Scientist: The target is the transcription factor Pcc1 from Chytriomyces confervae: MPASIRIEIPFDSQRHAAVAASTLSADKNPKYTTMTFSNESDSNVLLVCIESRDAKLLRTAVTSIMESVQLVSDAIDAFK

The starting antibody Fv, numbered sequentially along each chain, is: VH: QVQLVQSGAEVKKPGASVKVSCKASGYTFTDYDMHWVRQAPGQGLEWMGEIYADNGKTNYNEKFKSRVTMTRDTSTSTVYMELSSLRSEDTAVYYCARSESSLGMDLWGQGTTVTVSS VL: DIQMTQSPSSLSASVGDRVTITCRASQGIYDFLAWYQQKPGKAPKLLIYSASTLQTGVPSRFSGSGSGTDFTFTISSLQPEDIATYYCQQNLYLPETFGQGTKLEIK

Co-folded model of the target and the binder:
């Protein structure tokens, strides 16, 4: 009985979304959880797909990802 | 009545394999994951891996991945752990234990002593 | 791998004493922490899961607290039957890992 969530996160540009996707893909996953990060060609939207067989682990993964997205966003902003 | 019963003690020579069984009773076997944990004499607990009782998928500790195989039989509510290429360092008590997802391991078998001596 | 470090490695206490054991994770594990009791010659027994939730049938003198990296296990009033080795365990990341154990003896 896996659960899944799809999160769409807009960035200022396709380049910024691609950097975010690459950066976040390096993070470790909680057990029972898979995460994919992508952006469509020509898109400034980061797509995050998370699937887990454990609802508590899914919520934990979402919390962790949102914290990481904030850090990446802050880093992007600092470099003008 | 809710219990995990493991197969009996084994004495093996280096290079051999051992297969330990763990039979579940008193609960719905496919609702839980089954773990294998070992304990060498006088040492702590070491997680070897797990198998999902519902679909048979496994996650192995990389330390054992080349030598361990876990399987299950839903018709007999039994999990098996096979460890190959045994060494003296594999002398330990081997436990099966169930967990409900990300909760703790709330039911343990009695343990199976495996002795590897040259 | 997540290292779980227990402190102390052993201790002696008197019946009725308050006993505290700590467990530190090498990185954040939120509340994915369990405590087990193991008596000589027996399988471990789950006492606490999710850092602070008492397993059914476990006496209320046992408790746990903490989140993130620092966790505490407490026996409010030590009883003779509490002689055992106690282990913490994280189950957020694979491989699941145990602390090295804390051996508790009665003076």
């Amino acid at each position: 009985m896996p659960a899944s969530i799809r999160i769409e996160i807009p960035f200022d540009s396709q380049r910024h979304a691609a950097v975010a996707a690459s950066t976040l893909s390096a993070d470790k996953n909680p057990k029972y959880t898979t995460m994919t990060f992508s952006n469509e060609s020509d898109s400034n939207v980061l797509l995050v797909c998370i699937e887990s067989r454990d609802a508590k682990l899914l919520r934990t993964a979402v919390t962790s990802i949102m914290e990481s997205v904030q850090l990446v966003s802050d880093a992007i902003d600092a470099f003008k | 009545q809710v219990q995990l019963v493991q197969s009996g003690a084994e004495v093996k020579k280096p290079g051999a394999s051992v297969k330990v069984s763990c039979k579940a009773s008193g609960y719905t076997f496919t609702d839980y994951d089954m773990h294998w944990v070992r304990q060498a004499p006088g040492q702590g607990l070491e997680w070897m891996g797990e198998i999902y009782a519902d679909n048979g998928k496994t996650n192995y500790n990389e330390k054992f991945k080349s030598r361990v195989t876990m399987t299950r039989d839903t018709s007999t509510s039994t999990v098996y752990m096979e460890l190959s290429s045994l060494r003296s360092e594999d002398t330990a008590v081997y436990y099966c234990a169930r967990s409900e997802s990300s909760l703790g391991m709330d039911l343990w078998g009695q343990g199976t002593t495996v002795t590897v001596s040259s | 791998d997540i290292q779980m470090t227990q402190s102390p490695s052993s201790l002696s206490a008197s019946v009725g004493d308050r006993v505290t054991i700590t467990c530190r994770a090498s990185q954040g594990i939120y509340d994915f922490l369990a405590w087990y009791q193991q008596k000589p010659g027996k399988a471990p027994k789950l006492l606490i899961y999710s850092a602070s939730t008492l397993q059914t049938g476990v006496p209320s003198r046992f408790s746990g607290s903490g989140s993130g990296t620092d966790f505490t296990f407490t026996i409010s009033s030590l009883q003779p039957e509490d002689i055992a080795t106690y282990y913490c365990q994280q189950n957020l990341y694979l491989p699941e890992t145990f602390g090295q154990g804390t051996k508790l003896e009665i003076k």

Colleague: All structures and effects here come from computational prediction and may not reflect real binding.

Scientist: Light-chain F32, in CDR-L1, rests against the target's K56, L57 and T60. Is the F32→D variant predicted to bind more tightly than the starting design?

Colleague: No, predicted binding is essentially unchanged. Aspartate forms a salt bridge with K56, and light-chain L92 reaches T60. These gains may offset losing the ring's packing and light-chain S50's hydrogen bond to K56. The starting design remains the current lead.

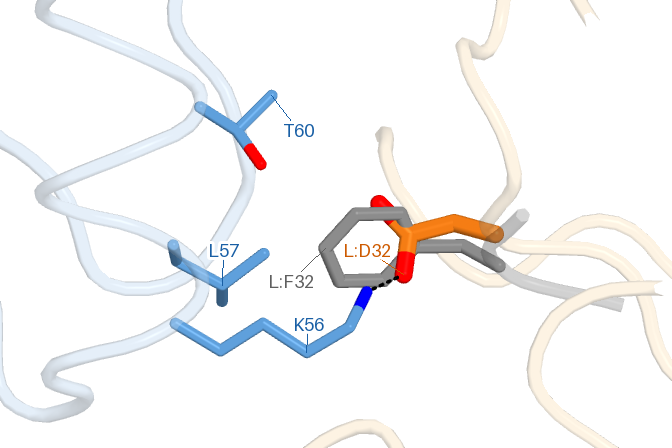
Light-chain F32→D beside target K56, L57 and T60, with the old side chain gray, the new one orange and target residues blue. In every panel, a dashed line is a polar contact in that particular model; the text goes by what most predictions agree on, which may be fewer bonds.

Scientist: Nearby, light-chain Y30 lies against target T60. Is Y30→I expected to bind worse?

Colleague: Yes, worse in the model. Isoleucine hardly reaches T60, so the longer aromatic side chain probably covers this helix better.

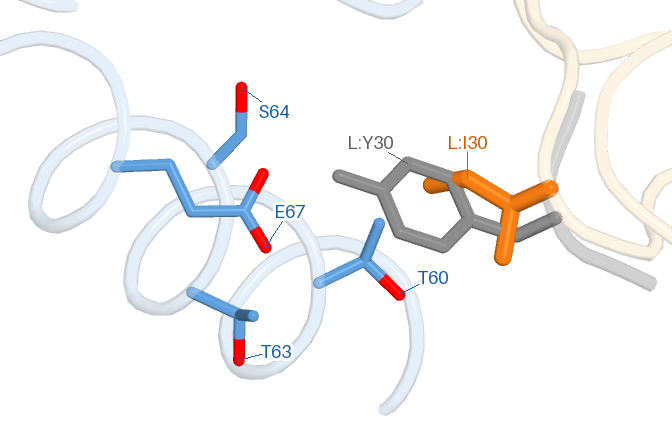
Light-chain Y30→I with target T60, T63, S64 and E67.

Scientist: In CDR-H3, heavy-chain S101 and S102 both hydrogen-bond to target D54, and S102 also touches L57. Does S101→T with S102→R improve the modelled fit?

Colleague: No, predicted binding is unchanged. Threonine contacts target Y32 and D54. Arginine pairs with that D54 and touches K56 and L57, but puts positive charge beside K56. Heavy-chain D54's salt bridge to target R53 and light-chain S50's bond to K56 disappear, so gains and losses may cancel.

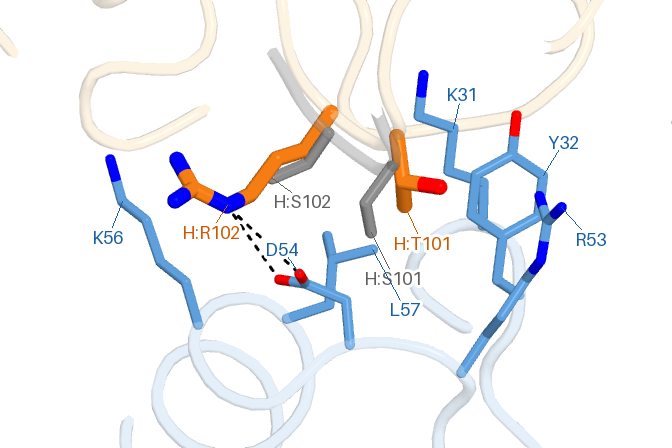
Heavy-chain S101→T and S102→R with target K31, Y32, R53, D54, K56 and L57.

Scientist: Is heavy-chain S101→Y, replacing just one of the serines bonded to target D54, worse at binding than the current lead?

Colleague: No, they're predicted to be comparable. The ring lies against target Y32, R53 and D54. Heavy-chain E50 trades packing on Y32 for a salt bridge with target K31, which loses its bond to light-chain N91. There seems to be room for bulk, without net benefit.

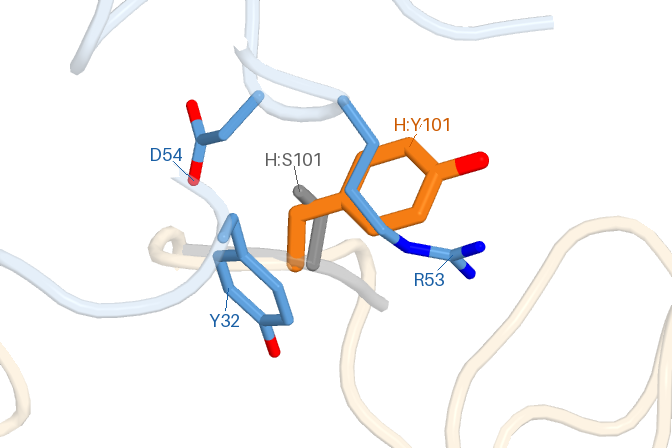
Heavy-chain S101→Y with target Y32, R53 and D54.

Scientist: Light-chain E96, in CDR-L3, forms a salt bridge with target K31. Does the E96→R variant bind more tightly?

Colleague: No, computed binding stays about level, despite the like charges. Heavy-chain S101 gains contacts with target K31 and Y32, and light-chain L94 with Y32, perhaps compensating, although heavy-chain D54 and S102 each lose a polar contact.

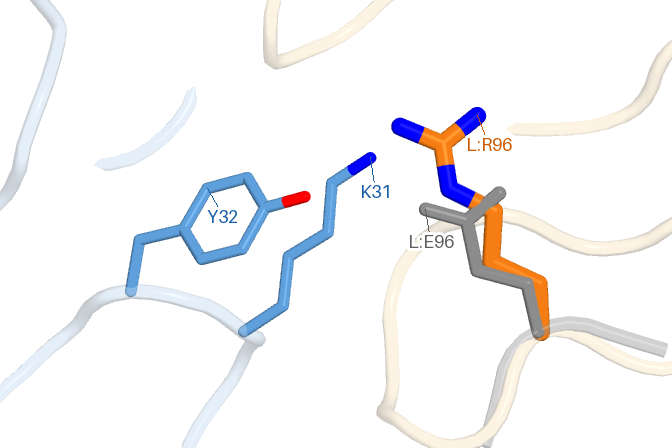
Light-chain E96→R with target K31 and Y32.

Scientist: In the same loop, light-chain Y93 covers target K28, N29 and P30. Is Y93→T going to bind worse?

Colleague: Yes, the prediction is worse. Threonine only grazes K31 and seems too small to replace a ring spread across that target loop.

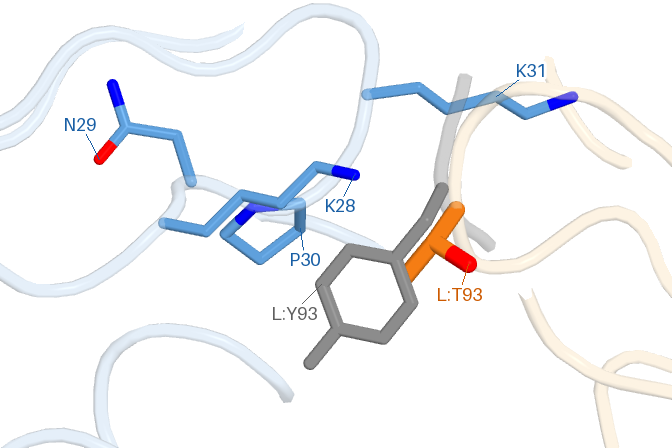
Light-chain Y93→T with target K28, N29, P30 and K31.

Scientist: Light-chain L92 sits against target P30 and shares a backbone-to-backbone hydrogen bond with K31. Does L92→E improve complementarity?

Colleague: No, predicted binding worsens greatly. The model finds no reliable arrangement for the complex, so there are no contacts to interpret. Placing a charge against the nonpolar proline ring may be costly.

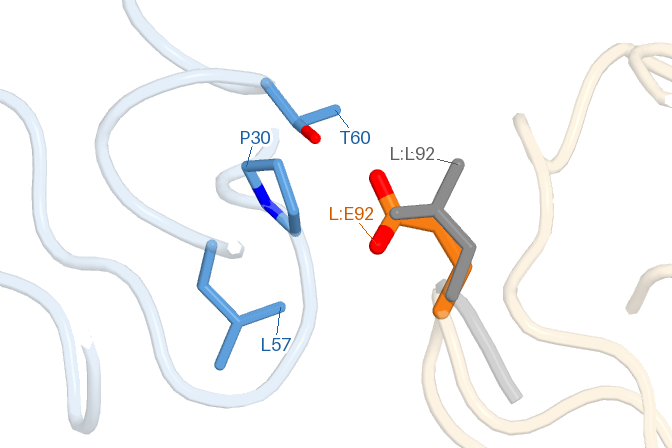
Light-chain L92→E with target P30, L57 and T60.

Scientist: Heavy-chain S101 bonds to target D54, and light-chain N91 makes a backbone hydrogen bond with target K31. Is S101→D with N91→Q worse than the current lead?

Colleague: No, they're comparable in the model. Glutamine preserves the K31 bond. Aspartate pairs with target R53 but sits near the negative target D54, and heavy-chain D54 loses R53. One salt bridge apparently just replaces another.

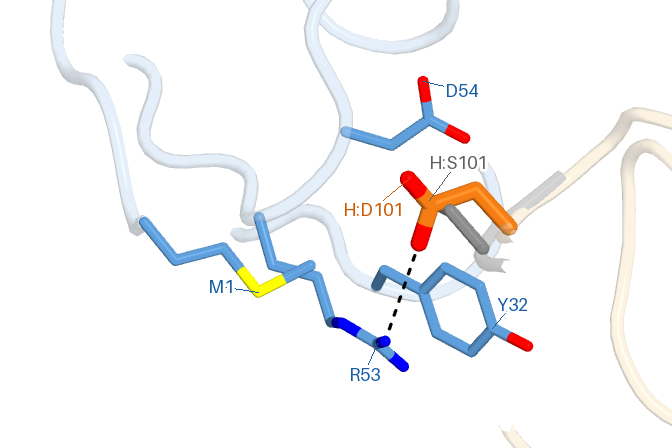
Heavy-chain S101→D with target M1, Y32, R53 and D54.

Scientist: Back at light-chain E96, the charged partner of target K31, is the E96→Y variant expected to bind more tightly?

Colleague: No, predicted binding is weaker. Tyrosine touches and hydrogen-bonds to K31. Heavy-chain E50 pairs with K31 but abandons target Y32, and light-chain N91 loses its bond. Since arginine is tolerated here, these disrupted neighbors may matter more than the missing negative charge.

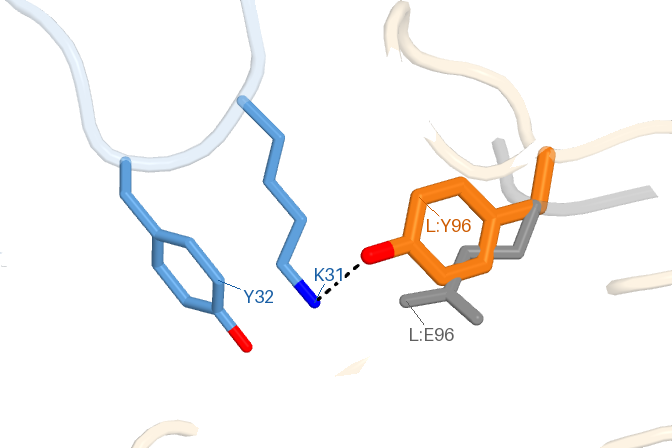
Light-chain E96→Y with target K31 and Y32.

Scientist: Heavy-chain D33, in CDR-H1, hydrogen-bonds to target Y32 and forms a salt bridge with R53. Is D33→N going to bind worse?

Colleague: No, better by prediction, and it becomes the current lead. Asparagine keeps the Y32 bond and gives up the salt bridge. The contacts don't explain the gain, though a neutral amide may be easier to bury near the acidic heavy-chain E50 and D54.

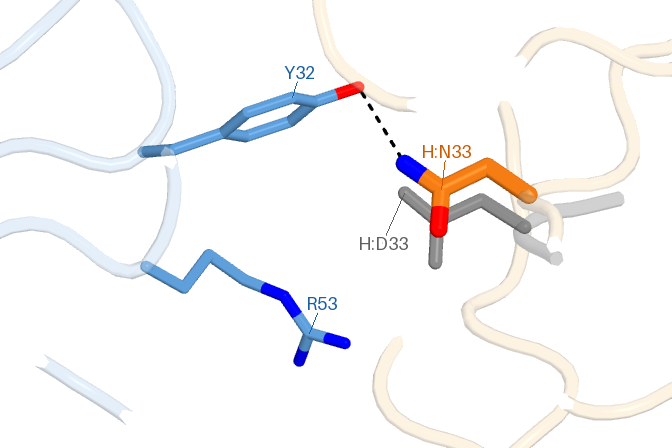
Heavy-chain D33→N with target Y32 and R53.

Scientist: Heavy-chain Y52, in CDR-H2, leans on those same target residues, Y32 and R53. Does Y52→F improve the fit?

Colleague: Yes, modelled binding improves, and this change joins D33→N in the current lead. Phenylalanine makes the same contacts, so the reason is uncertain. Perhaps the hydroxyl gives up water without finding a partner on the target.

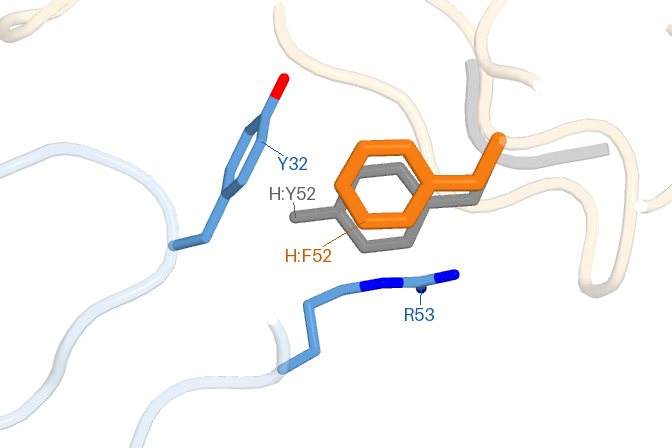
Heavy-chain Y52→F with target Y32 and R53.

Scientist: Heavy-chain S102 bonds to target D54 and touches L57, while light-chain S50, in CDR-L2, bonds to target K56. Is S102→A with S50→A worse at binding?

Colleague: No, the predictions are comparable. Heavy-chain A102 retains only the L57 contact, and light-chain A50 scarcely meets K56. Those hydrogen bonds may contribute little more than bonds to water would.

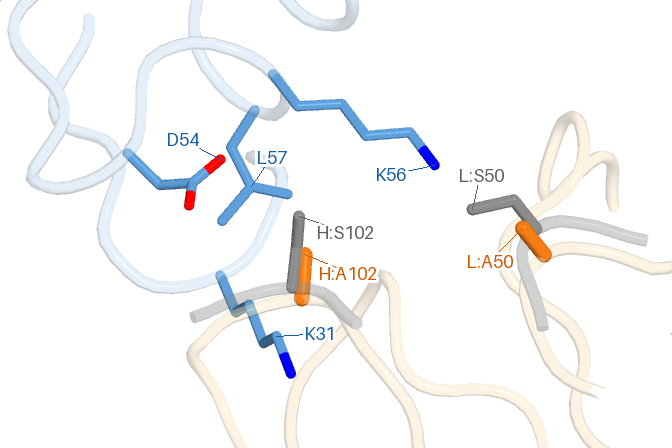
Heavy-chain S102→A and light-chain S50→A with target K31, D54, K56 and L57.

Scientist: Does heavy-chain S101→T alone, at the serine bonded to target D54, bind more tightly than the current lead?

Colleague: No, expected binding is essentially the same. Threonine nestles against target Y32, R53 and D54, but heavy-chain S102 loses its backbone bond to that D54 and its L57 contact, possibly cancelling any gain.

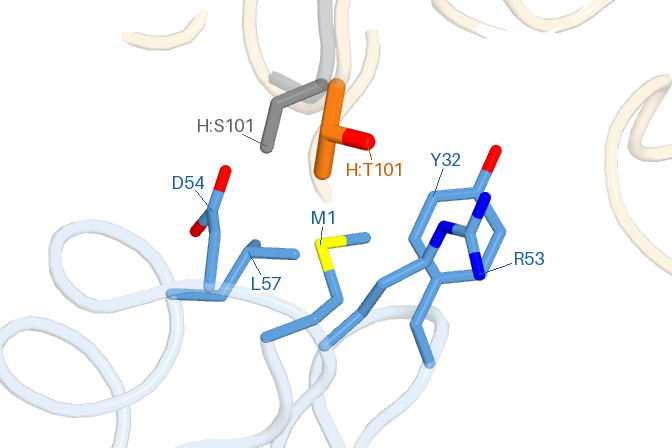
Heavy-chain S101→T with target M1, Y32, R53, D54 and L57.

Scientist: And light-chain S50→L, at the serine that hydrogen-bonds to target K56: is it going to bind worse?

Colleague: No, about equally in the model. Leucine rests against the lysine instead, and nonpolar contact seems to serve as well as the hydrogen bond.

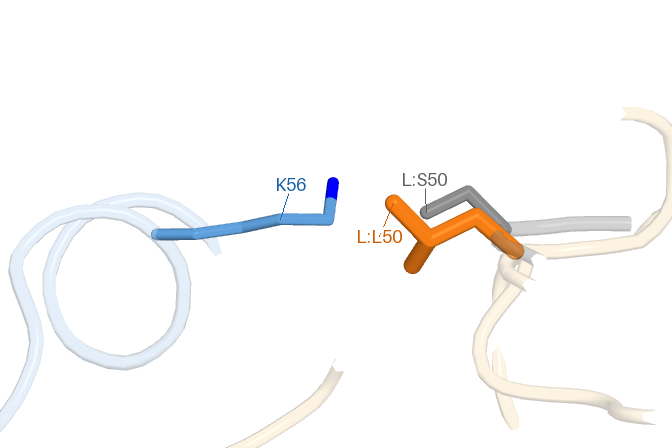
Light-chain S50→L with target K56.

Scientist: Light-chain D31 forms a salt bridge with target K56, and light-chain F32 covers K56, L57 and T60. Does D31→E with F32→Y improve complementarity?

Colleague: Yes, predicted binding improves, and both enter the current lead. The longer glutamate keeps the salt bridge and also packs against K56. Tyrosine preserves the ring contacts while adding hydrogen bonds to T60 and the K56 backbone. Either or both could account for the gain.

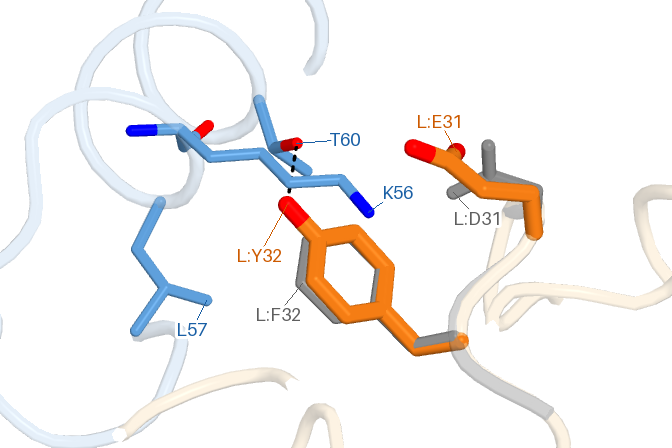
Light-chain D31→E and F32→Y with target K56, L57 and T60.

Scientist: Heavy-chain E50, in CDR-H2, touches and hydrogen-bonds to target Y32, while heavy-chain S102 contacts target D54 and L57. Is E50→Y with S102→D worse than the current lead?

Colleague: Yes, it's predicted to be worse. Tyrosine touches target Y32 without the hydrogen bond. Aspartate pairs with K56 but lies near the like-charged target D54. Light-chain Y32 and S50 lose their bonds to K56, and light-chain Y30 loses packing on target E67. The loss can't be assigned to either change alone.

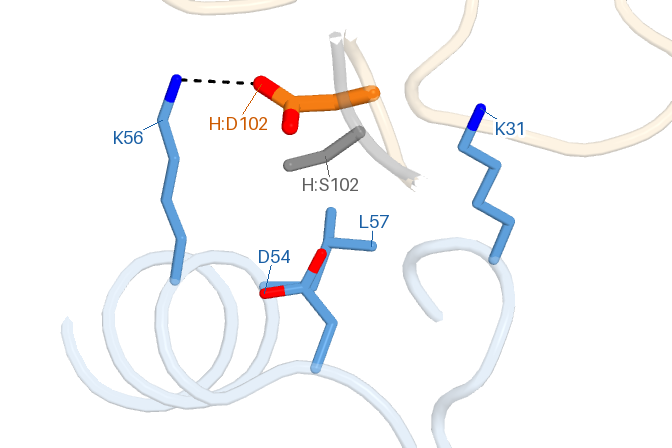
Heavy-chain S102→D with target K31, D54, K56 and L57.

Scientist: Light-chain L92 now touches both P30 and T60 on the target and still bonds to the K31 backbone. Does the L92→N variant bind more tightly?

Colleague: No, predicted binding is far weaker. The backbone bond survives, but the packing vanishes. Light-chain Y30 exchanges its contacts with target E67 for a bond to S64, and light-chain E31 loses its salt bridge. Together with the glutamate result, this suggests the position needs a nonpolar side chain.

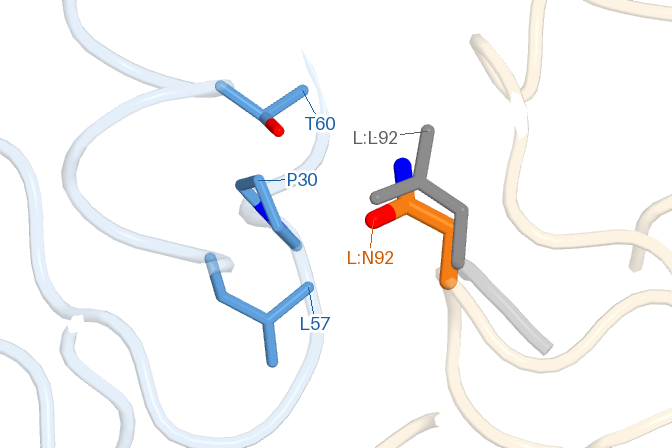
Light-chain L92→N with target P30, L57 and T60.

Scientist: Which design is best overall?

Colleague: The one carrying heavy-chain D33→N and Y52→F with light-chain D31→E and F32→Y. Its interface is confidently modelled, and it is predicted to bind far better than the start: VH: QVQLVQSGAEVKKPGASVKVSCKASGYTFTDYNMHWVRQAPGQGLEWMGEIFADNGKTNYNEKFKSRVTMTRDTSTSTVYMELSSLRSEDTAVYYCARSESSLGMDLWGQGTTVTVSS VL: DIQMTQSPSSLSASVGDRVTITCRASQGIYEYLAWYQQKPGKAPKLLIYSASTLQTGVPSRFSGSGSGTDFTFTISSLQPEDIATYYCQQNLYLPETFGQGTKLEIK

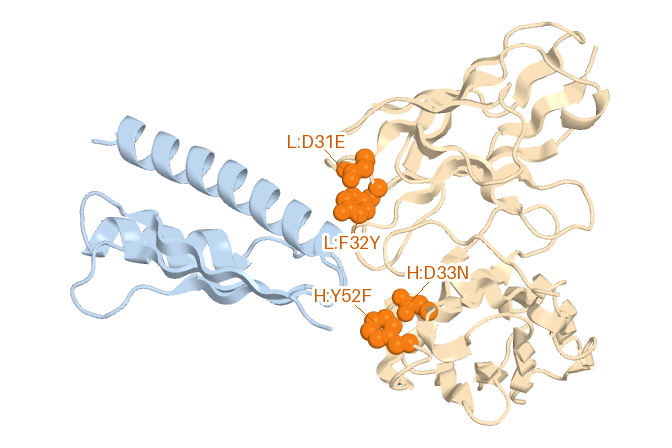
The final complex, with the target pale blue, the binder pale orange and side chains that differ from the start as orange spheres.

Scientist: So what does this target want from a binder?

Colleague: Along the target's K28–K31 loop, the predictions favor nonpolar leucine at light-chain 92 and a broad ring at light-chain 93. Against the target helix running from K56 to E67, they favor tyrosine at light-chain 30 and the pairing of light-chain E31 and Y32, which combines packing with polar bonds. Around target Y32 and R53, they prefer a neutral amide at heavy-chain 33 and phenylalanine at heavy-chain 52, with the hydrogen bond from heavy-chain E50 probably worth keeping.

Heavy-chain 101 and light-chain 50 tolerate varied side chains without predicted gain, and a new salt bridge is no guarantee of improvement. The changes the predictions discourage are polar or charged replacements for light-chain L92, smaller side chains at light-chain 30 and 93, tyrosine at light-chain 96, and heavy-chain E50→Y combined with S102→D.